The target is a transposase IS200-like domain-containing protein: MNREADYWPHAPMHSLSEQGVYMVTAGTYQKQHFLNAPDKLTLFRDLLFSFAAEFGWQLQAWAIMANHYHFVAVSPASAESLRRFIGKLHEYNAKKLNRIDQAPGRKVWHNYWDSHITHQTSYYARLRYVHRNPEHHGIIDQAANYRWCSQAWLEHHADRAFVNTLAKFKTDRISVRDDF

The starting binder is a nanobody, numbered sequentially along its chain: QVQLQESGGGLVQAGGSLRLSCAASGRIFSALTMGWYRQAPGKEREFVATINAMWNTLYADSVKGRFTISRDNAKNTVYLQMNSLKPEDTAVYYCAADPGLFQLGGSYRGVFADYWGQGTQVTVSS

Here is the predicted structure of the unmutated complex.
Amino acid sequence: MNREADYWPHAPMHSLSEQGVYMVTAGTYQKQHFLNAPDKLTLFRDLLFSFAAEFGWQLQAWAIMANHYHFVAVSPASAESLRRFIGKLHEYNAKKLNRIDQAPGRKVWHNYWDSHITHQTSYYARLRYVHRNPEHHGIIDQAANYRWCSQAWLEHHADRAFVNTLAKFKTDRISVRDDF
Amino acid sequence: QVQLQESGGGLVQAGGSLRLSCAASGRIFSALTMGWYRQAPGKEREFVATINAMWNTLYADSVKGRFTISRDNAKNTVYLQMNSLKPEDTAVYYCAADPGLFQLGGSYRGVFADYWGQGTQVTVSS
Repeated sequence: MNREADYWPHAPMHSLSEQGVYMVTAGTYQKQHFLNAPDKLTLFRDLLFSFAAEFGWQLQAWAIMANHYHFVAVSPASAESLRRFIGKLHEYNAKKLNRIDQAPGRKVWHNYWDSHITHQTSYYARLRYVHRNPEHHGIIDQAANYRWCSQAWLEHHADRAFVNTLAKFKTDRISVRDDF
Repeated sequence: QVQLQESGGGLVQAGGSLRLSCAASGRIFSALTMGWYRQAPGKEREFVATINAMWNTLYADSVKGRFTISRDNAKNTVYLQMNSLKPEDTAVYYCAADPGLFQLGGSYRGVFADYWGQGTQVTVSS
């Protein structure tokens, strides 16, 4: 029997790998705080931006914590590349972190979970959840001051009406495993 | 494969300015984080500046306010504008490219970048 069931459930395989908007969540192995310094958080953020660009995924929101991350992104024409995108992200991040920490062969990431977002209300709720994740975990009073969250980016680049509308959405239907 | 070629180095008086260029060929330039590192005689290679795929920049404390990194994705080129140069800026300057560059100073080489240029010498005379 597989003894170590994934603490993060595997992303469900969508039968058609449909183009659309996806939320992705992943946690570190055993919830350890491997991203425990500003430069490690910045390294992950830059890798996320680079691989999203490489695979044609358009990031809409992100939050990177010491032991997990969330992002929302629009897929390219086909979402089939998600597995390769996340696989490269985790592989490159783990290799660089393990060299920095002098921990060769250390398991850094669990698998990830993805959700295809198909409804407008769910879309807004998930954007708000991602943007407020640092406040949710008590890391900072205002998410806009957390460098590894997209809240400040949203406030500077999105229409004011959209930002205000988003701030009113409830996140009570969002069920993710992101214990800090 | 990405090939990187620096240019623009030279000899300059203290207080002067230089602009370094790094032309890239190969892989999708716009998806890479680009950076500048330097190595002075007898010292370890050190971080100077990076610019990621979303134009976020980061600078070493020793160069903040004096140096500016920028990129032109249409020309596959990254630049380092160096103003108010000091003798302690004398070094070989290297262009680097990677999906993610580690920005801590010190001697981490190769671990944090897949691609490096050959370097260009900057000499600042007193």

All structures and outcomes here are computed predictions, and none has been measured in an experiment.

Round 1 makes two swaps in the binder's CDR3, p.Leu104Trp/p.Val111Ile. Leu104 rests against target Asp39, and Val111 against target Arg99. Is this variant predicted to bind less well than the parent sequence?

Result: Yes, less well, and the parent stays. The variant cannot be placed reliably on the target. Both side chains grow, so crowding is possible, but neither can be blamed alone.

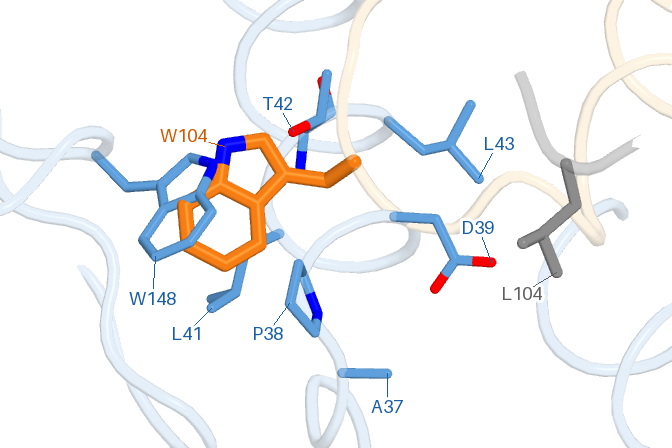
The p.Leu104Trp swap overlaid on the parent pose, with the old side chain gray, the new one orange and target residues, including Asp39, Thr42 and Leu43, blue. The close-ups each come from a single predicted structure, whose polar contacts are dashed; the text goes by what most predictions agree on, which may be fewer bonds.

Round 2 tries p.Gly110Ser/p.Ala113Pro in CDR3. Gly110 has no lasting contact with the target, and Ala113 grazes target Lys96. What is the predicted verdict on binding?

Result: Unfavourable; binding goes down. No dependable pose emerges. Losing a glycine and adding a proline both restrict the backbone, which may disturb the loop's shape.

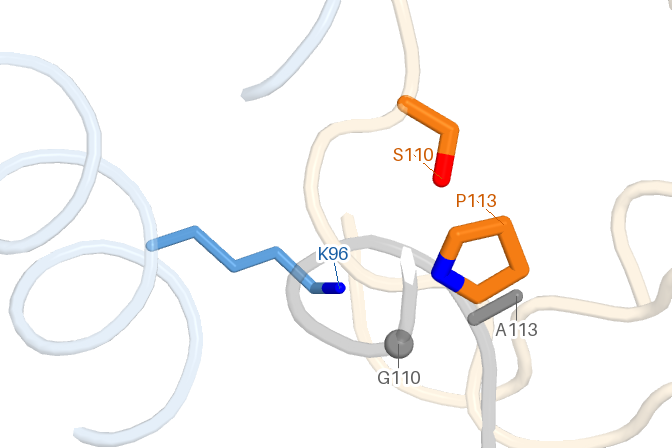
The p.Gly110Ser/p.Ala113Pro swaps overlaid on the parent pose, with target Lys96.

Round 3 brings p.Asn52Ile/p.Leu104Met. Asn52, in CDR2, hydrogen-bonds to target Asp46, while Leu104 lies against target Asp39. Is the variant modelled as a tighter or a looser binder than the parent sequence?

Result: Looser, and its placement is uncertain. An isoleucine side chain cannot hydrogen-bond to Asp46, a plausible cost, though the methionine may also contribute.

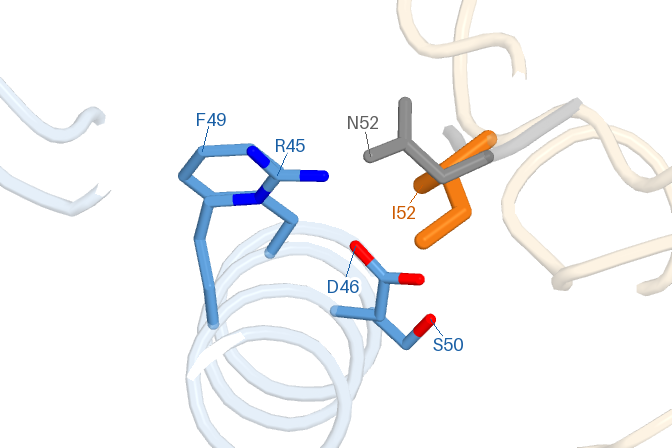
The p.Asn52Ile swap overlaid on the parent pose, with target Arg45, Asp46, Phe49 and Ser50.

Round 4 tests p.Thr33Asn in CDR1, where the threonine brushes target Asp46 and Ser50. Would the predictions prefer this variant over the parent sequence?

Result: No, the parent is expected to bind better and is kept. The variant has no clear pose. Threonine's compact, branched shape may fit better here, but its faint contacts do not explain the loss.

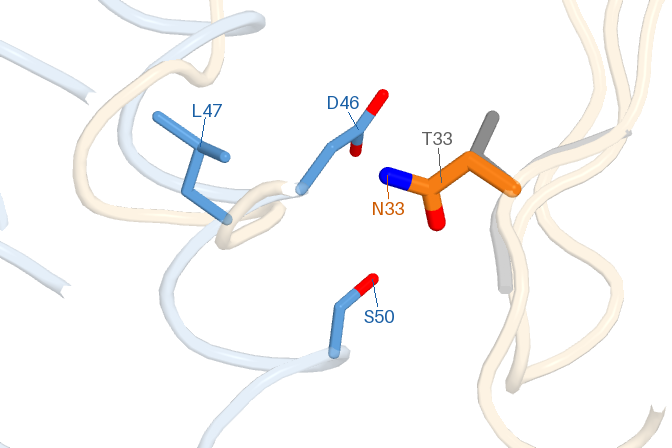
The p.Thr33Asn swap overlaid on the parent pose, with target Asp46, Leu47 and Ser50.

Round 5 pairs p.Asn56Ser/p.Gly110Val. Asn56, in CDR2, just reaches target Arg45 and Phe49, while Gly110 has no regular partner. If the binder carried both swaps, would its predicted binding get stronger?

Result: Yes, it would, and this becomes the parent sequence. Ser56 grazes target Arg45, Val110 makes no lasting contact, and binder Val111 no longer packs against target Arg99. These contacts do not explain the gain, and this round cannot separate the swaps.

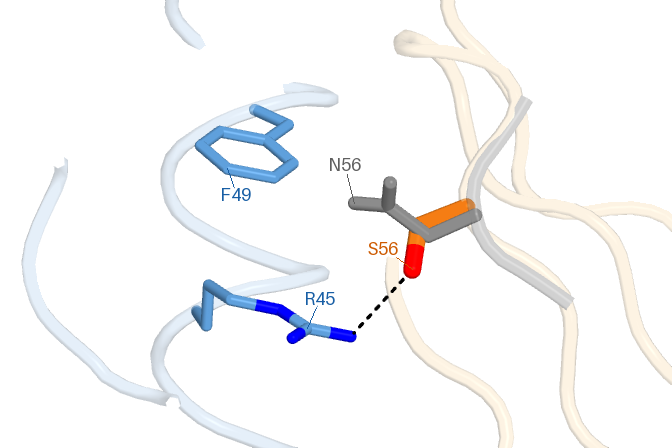
The p.Asn56Ser swap, with target Arg45 and Phe49.

Round 6 makes p.Asn52Asp. In the new parent, Asn52 hydrogen-bonds to target Asp46 and also lies against target Phe49. Is the variant predicted to be worse at binding?

Result: Yes, far worse, with no reliable pose. Aspartate is about the same size as asparagine, but it replaces a hydrogen-bond donor with a negative charge that probably repels Asp46.

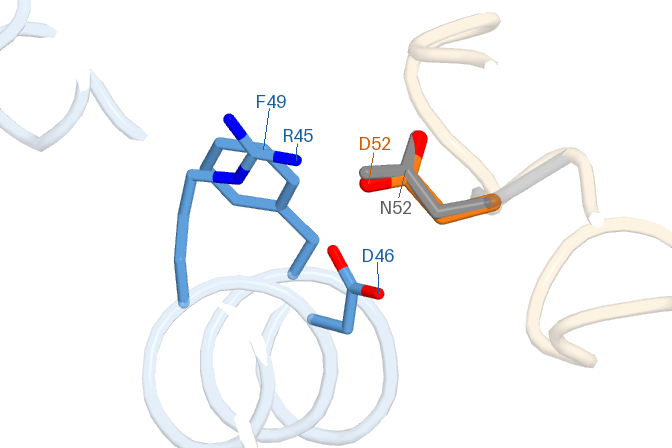
The p.Asn52Asp swap overlaid on the parent pose, with target Arg45, Asp46 and Phe49.

Round 7 combines p.Ser30Asn/p.Leu104Trp. Ser30, in CDR1, has no consistent target contact, and Leu104 now only skims target Asp39. Is this variant expected to bind less well than the parent sequence?

Result: Yes, much less well, and its position is unresolved. Tryptophan at 104 has now appeared in two losing pairs, which suggests it is too bulky, although neither pair isolates it.

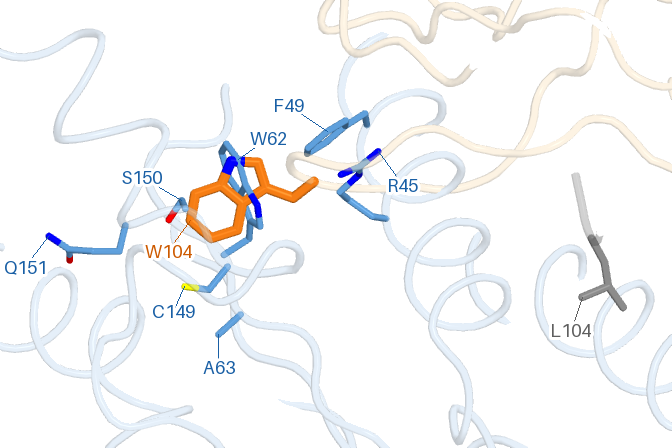
The p.Leu104Trp swap overlaid on the parent pose, with target residues including Arg45, Phe49 and Trp62.

Round 8 introduces p.Ala53Arg/p.Asp114Pro. Ala53, in CDR2, sits against target Phe49, and Asp114, in CDR3, lightly touches target Tyr92. What verdict do the predictions give?

Result: Unfavourable; binding goes down sharply, and no convincing complex forms. A long, charged arginine may not fit beside Phe49, or proline may distort CDR3.

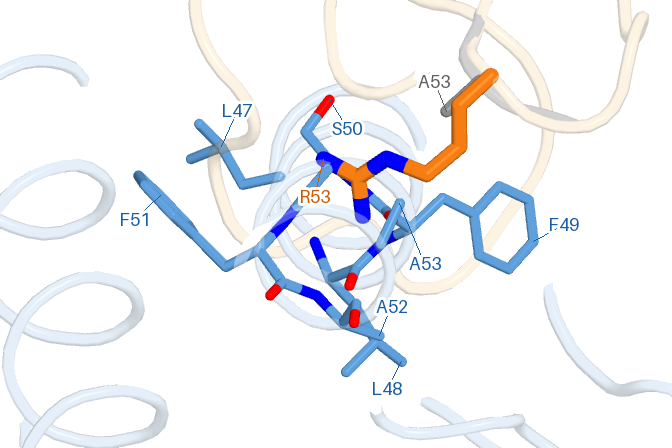
The p.Ala53Arg swap overlaid on the parent pose, with target residues Leu47 through Ala53.

Round 9 alters CDR3 with p.Gly100Phe/p.Gly105Leu. Gly100 makes glancing contact with target Leu43, Asp46, Leu47 and Lys96, and Gly105 with target Asp39. Is predicted binding tighter or looser than in the parent sequence?

Result: Far looser, with no trustworthy placement. One or both glycines may let the loop bend close to the target helices, where a large side chain would lack room.

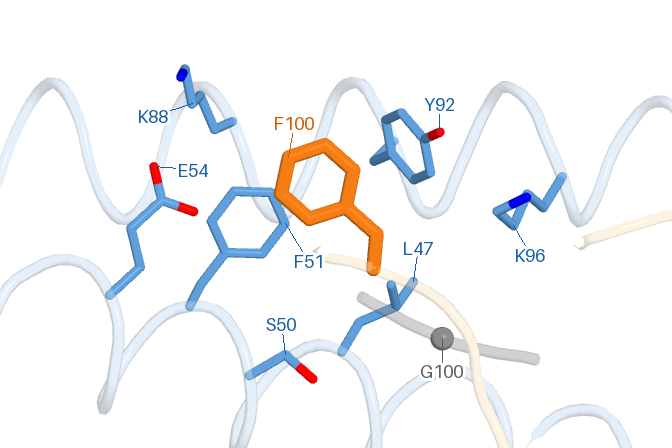
The p.Gly100Phe swap, with target residues including Leu47, Tyr92 and Lys96.

Round 10 applies p.Leu101Val/p.Phe102Tyr in CDR3. Leu101 brushes target Asp46, while Phe102 nestles against target Asp39, Leu43 and Ile100. Would this variant be preferred for engaging the target?

Result: No, the parent is predicted to bind far better. The variant's contacts cannot be assigned. Tyrosine's hydroxyl may suit the greasy Leu43 and Ile100 surface poorly, though valine could also reshape the loop.

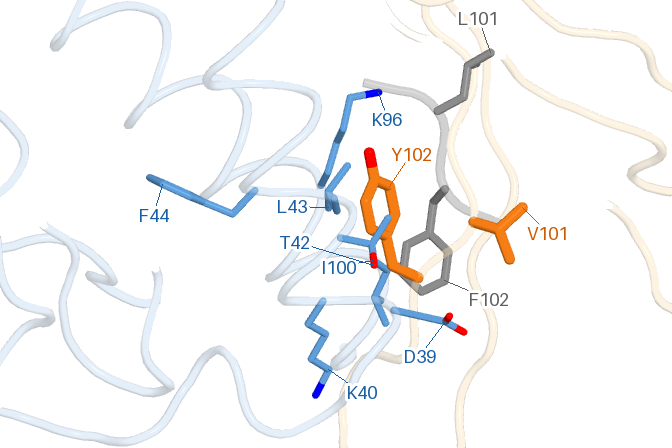
The p.Leu101Val/p.Phe102Tyr swaps overlaid on the parent pose, with target residues including Asp39, Leu43 and Ile100.

Round 11 makes p.Pro99Tyr in CDR3. Pro99 has a backbone hydrogen bond to target Ser50 and rests on target Phe51 and Tyr92. Would modelled binding get stronger with this swap?

Result: Yes, it would, and the swap is carried forward. Tyr99 keeps those contacts, adds packing against target Ser50 and Glu54, and hydrogen-bonds to Glu54. Binder Phe112 also gains contact with target Ile100. Tyrosine probably suits this spot because its ring meets aromatic neighbours while its hydroxyl can reach an acid.

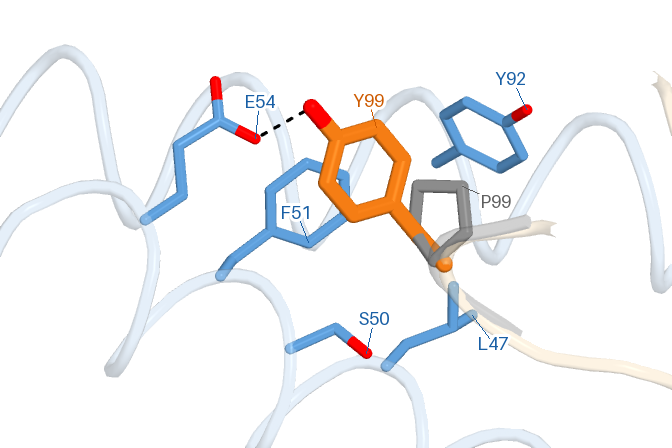
The p.Pro99Tyr swap, with target Leu47, Ser50, Phe51, Glu54 and Tyr92.

Round 12 tries p.Met54Gly/p.Tyr99Lys. Met54, in CDR2, lies among target Phe49, Trp62 and Trp153, and Tyr99 engages target Ser50, Phe51, Glu54 and Tyr92. Is this variant computed to bind worse than the parent sequence?

Result: Yes, far worse, and it lacks a credible pose. Each swap removes a side chain that fits against aromatic target residues, so either could account for the drop.

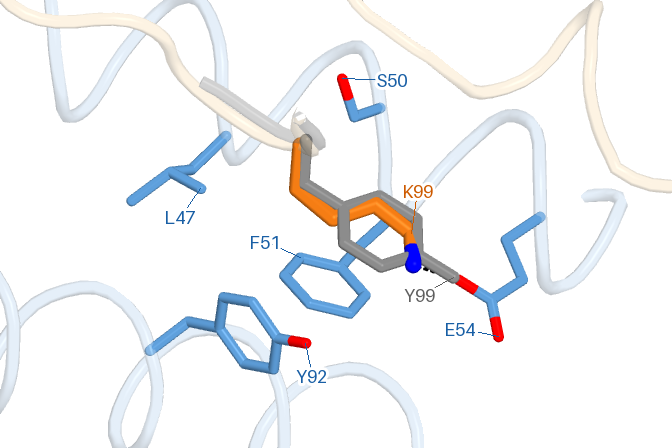
The p.Tyr99Lys swap, with target Leu47, Ser50, Phe51, Glu54 and Tyr92.

Round 13 puts p.Gln103Phe/p.Val110Gly into CDR3. Gln103 grazes target Asp39, and Val110 has no stable partner. Is the variant predicted to bind less well than the parent sequence?

Result: No, it is predicted to bind better and becomes the parent. Phe103 still only grazes Asp39, and the restored Gly110 makes no lasting contact. The contacts offer no explanation; either swap might act through loop shape.

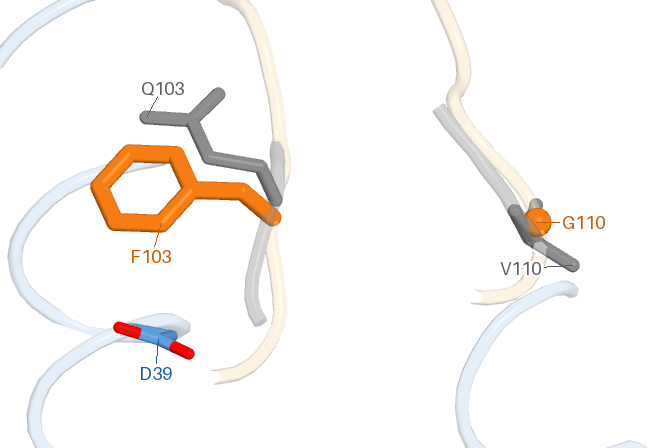
The p.Gln103Phe/p.Val110Gly swaps, with target Asp39.

Round 14 tests p.Met54Val. In the current parent, Met54 fits against target Trp8, Phe49 and Trp62. What is the computed verdict on binding?

Result: Unfavourable; binding falls steeply, with no dependable pose. Valine is also hydrophobic, but short and branched, so this aromatic cluster probably needs methionine's reach and flexibility.

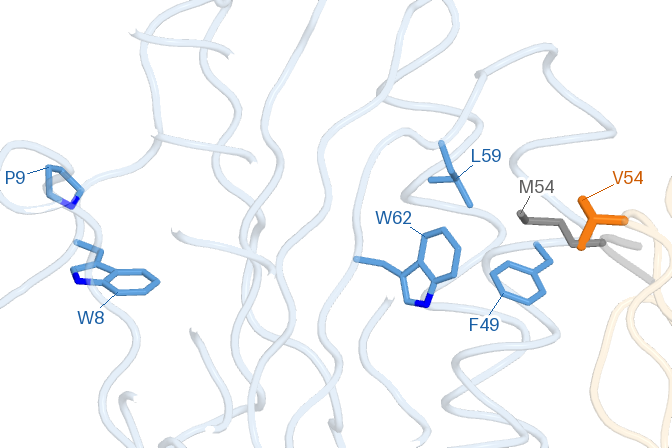
The p.Met54Val swap, with target Trp8, Pro9, Phe49, Leu59 and Trp62.

Round 15 combines p.Asn52Tyr/p.Val111Gln. Asn52 hydrogen-bonds to target Asp46 beside target Phe49, and Val111 skims target Arg99. Is the variant expected to be a tighter or a looser binder?

Result: Much looser, and it cannot be placed with confidence. Glutamine may contribute, but every replacement of Asn52 so far has lost, consistent with a need for a small, neutral hydrogen-bond donor.

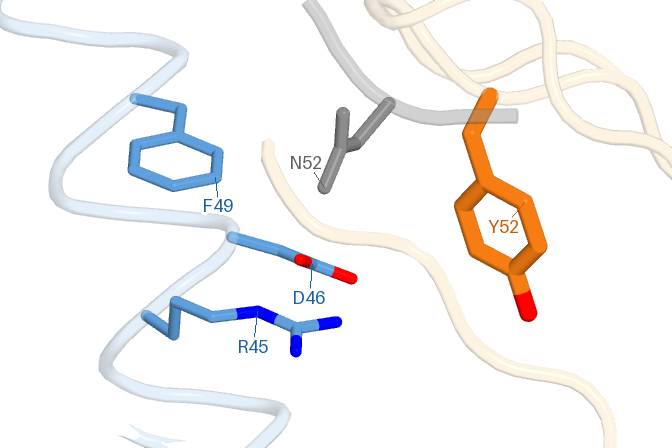
The p.Asn52Tyr swap, with target Arg45, Asp46 and Phe49.

Round 16 makes p.Ser56Asn, restoring the starting residue. In this parent, Ser56 rests against target Glu4, in a loop, and hydrogen-bonds to its backbone. Would the predictions prefer this variant?

Result: No, the parent is expected to bind far better. Asn56 only brushes target Arg45 and Phe49, although binder Met54 gains contact with target Pro9. This single swap shows that the predictions favor serine here, perhaps because its smaller side chain fits against the target loop.

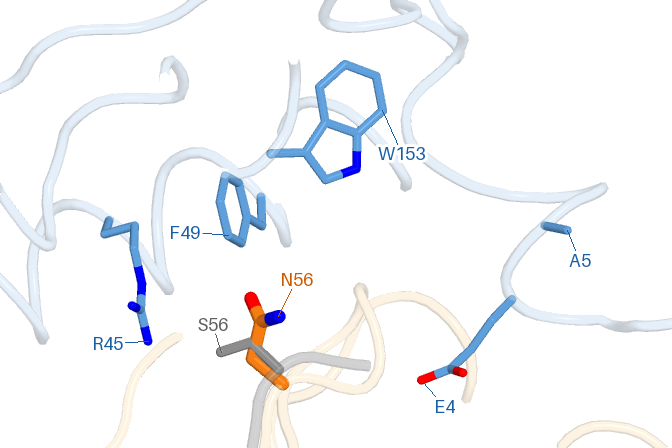
The p.Ser56Asn swap, with target Glu4, Ala5, Arg45, Phe49 and Trp153.

Round 17 introduces p.Phe103Tyr/p.Phe112Gln in CDR3. Phe103 lightly touches target Asp39, and Phe112 leans on target Arg99. Would predicted binding get stronger with these swaps?

Result: No, it would stay about the same, so the parent is kept. Tyr103 packs against target Asp39 and Thr42, Gln112 still meets Arg99, and binder Gly105 gains a backbone hydrogen bond to Asp39. Binder Ser56 loses its bond to target Glu4. The changes may cancel, or that bond may be only part of serine's value.

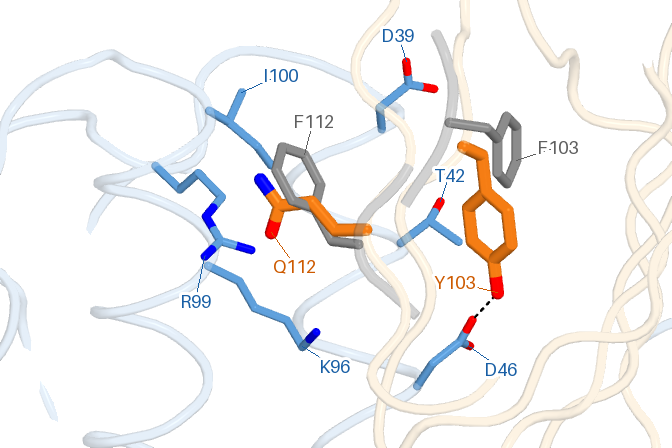
The p.Phe103Tyr/p.Phe112Gln swaps, with target residues including Asp39, Thr42 and Arg99.

Round 18 tries p.Ala31Ser/p.Phe112Pro. Ala31, in CDR1, has a backbone hydrogen bond to target Ser50 and touches target Glu54, while Phe112 lies on target Arg99. Is this variant predicted to be worse at binding?

Result: Yes, far worse. Ser31 keeps the Glu54 contact but loses the bond to Ser50, and Pro112 leaves Arg99 and only grazes target Lys96. Either loss, or proline's constraint on the loop, could be responsible.

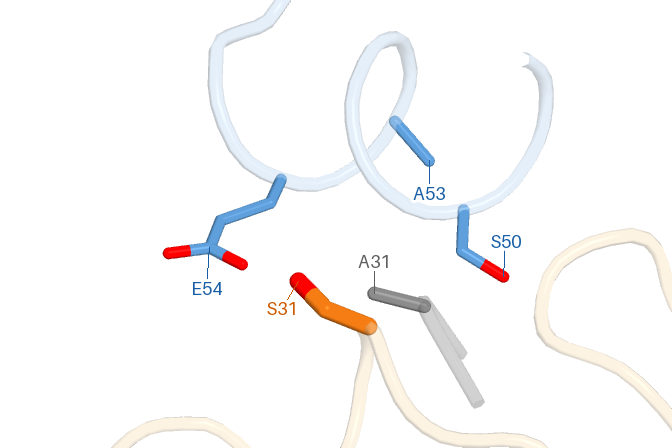
The p.Ala31Ser swap, with target Ser50, Ala53 and Glu54.

The best design overall comes from round 13 and carries p.Asn56Ser/p.Pro99Tyr/p.Gln103Phe. It is predicted to bind far better than the start, with moderate confidence in its modelled interface.

Its sequence is: QVQLQESGGGLVQAGGSLRLSCAASGRIFSALTMGWYRQAPGKEREFVATINAMWSTLYADSVKGRFTISRDNAKNTVYLQMNSLKPEDTAVYYCAADYGLFFLGGSYRGVFADYWGQGTQVTVSS

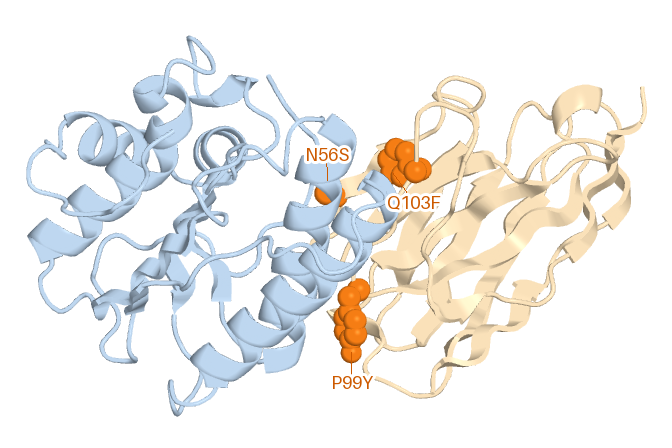
The final complex, with the target pale blue, the binder pale orange and side chains that differ from the start as orange spheres.

What does this target want from a binder? In CDR2, the predictions favor a small, neutral donor, Asn52, facing target Asp46, and a long, flexible hydrophobe, Met54, among target Trp8, Phe49 and Trp62. They prefer serine to asparagine at 56. In CDR3, they favor Tyr99, which combines aromatic packing with a hydrogen bond to target Glu54.

The modelled interface also includes binder Ala31 on target Ser50, Ala53 on target Phe49, Trp55 on target Tyr7, Phe102 on target Leu43 and Ile100, and a salt bridge from Asp98 to target Lys96, though no single swap tests these. Binder positions 103 and 112 accept tyrosine and glutamine together in place of phenylalanines.

The predictions disfavor an acid at binder position 52, a shorter side chain at 54 and asparagine at 33. On the weaker evidence of paired swaps, they also argue against added bulk at 53, 100, 104 and 105, and against proline at 112 to 114.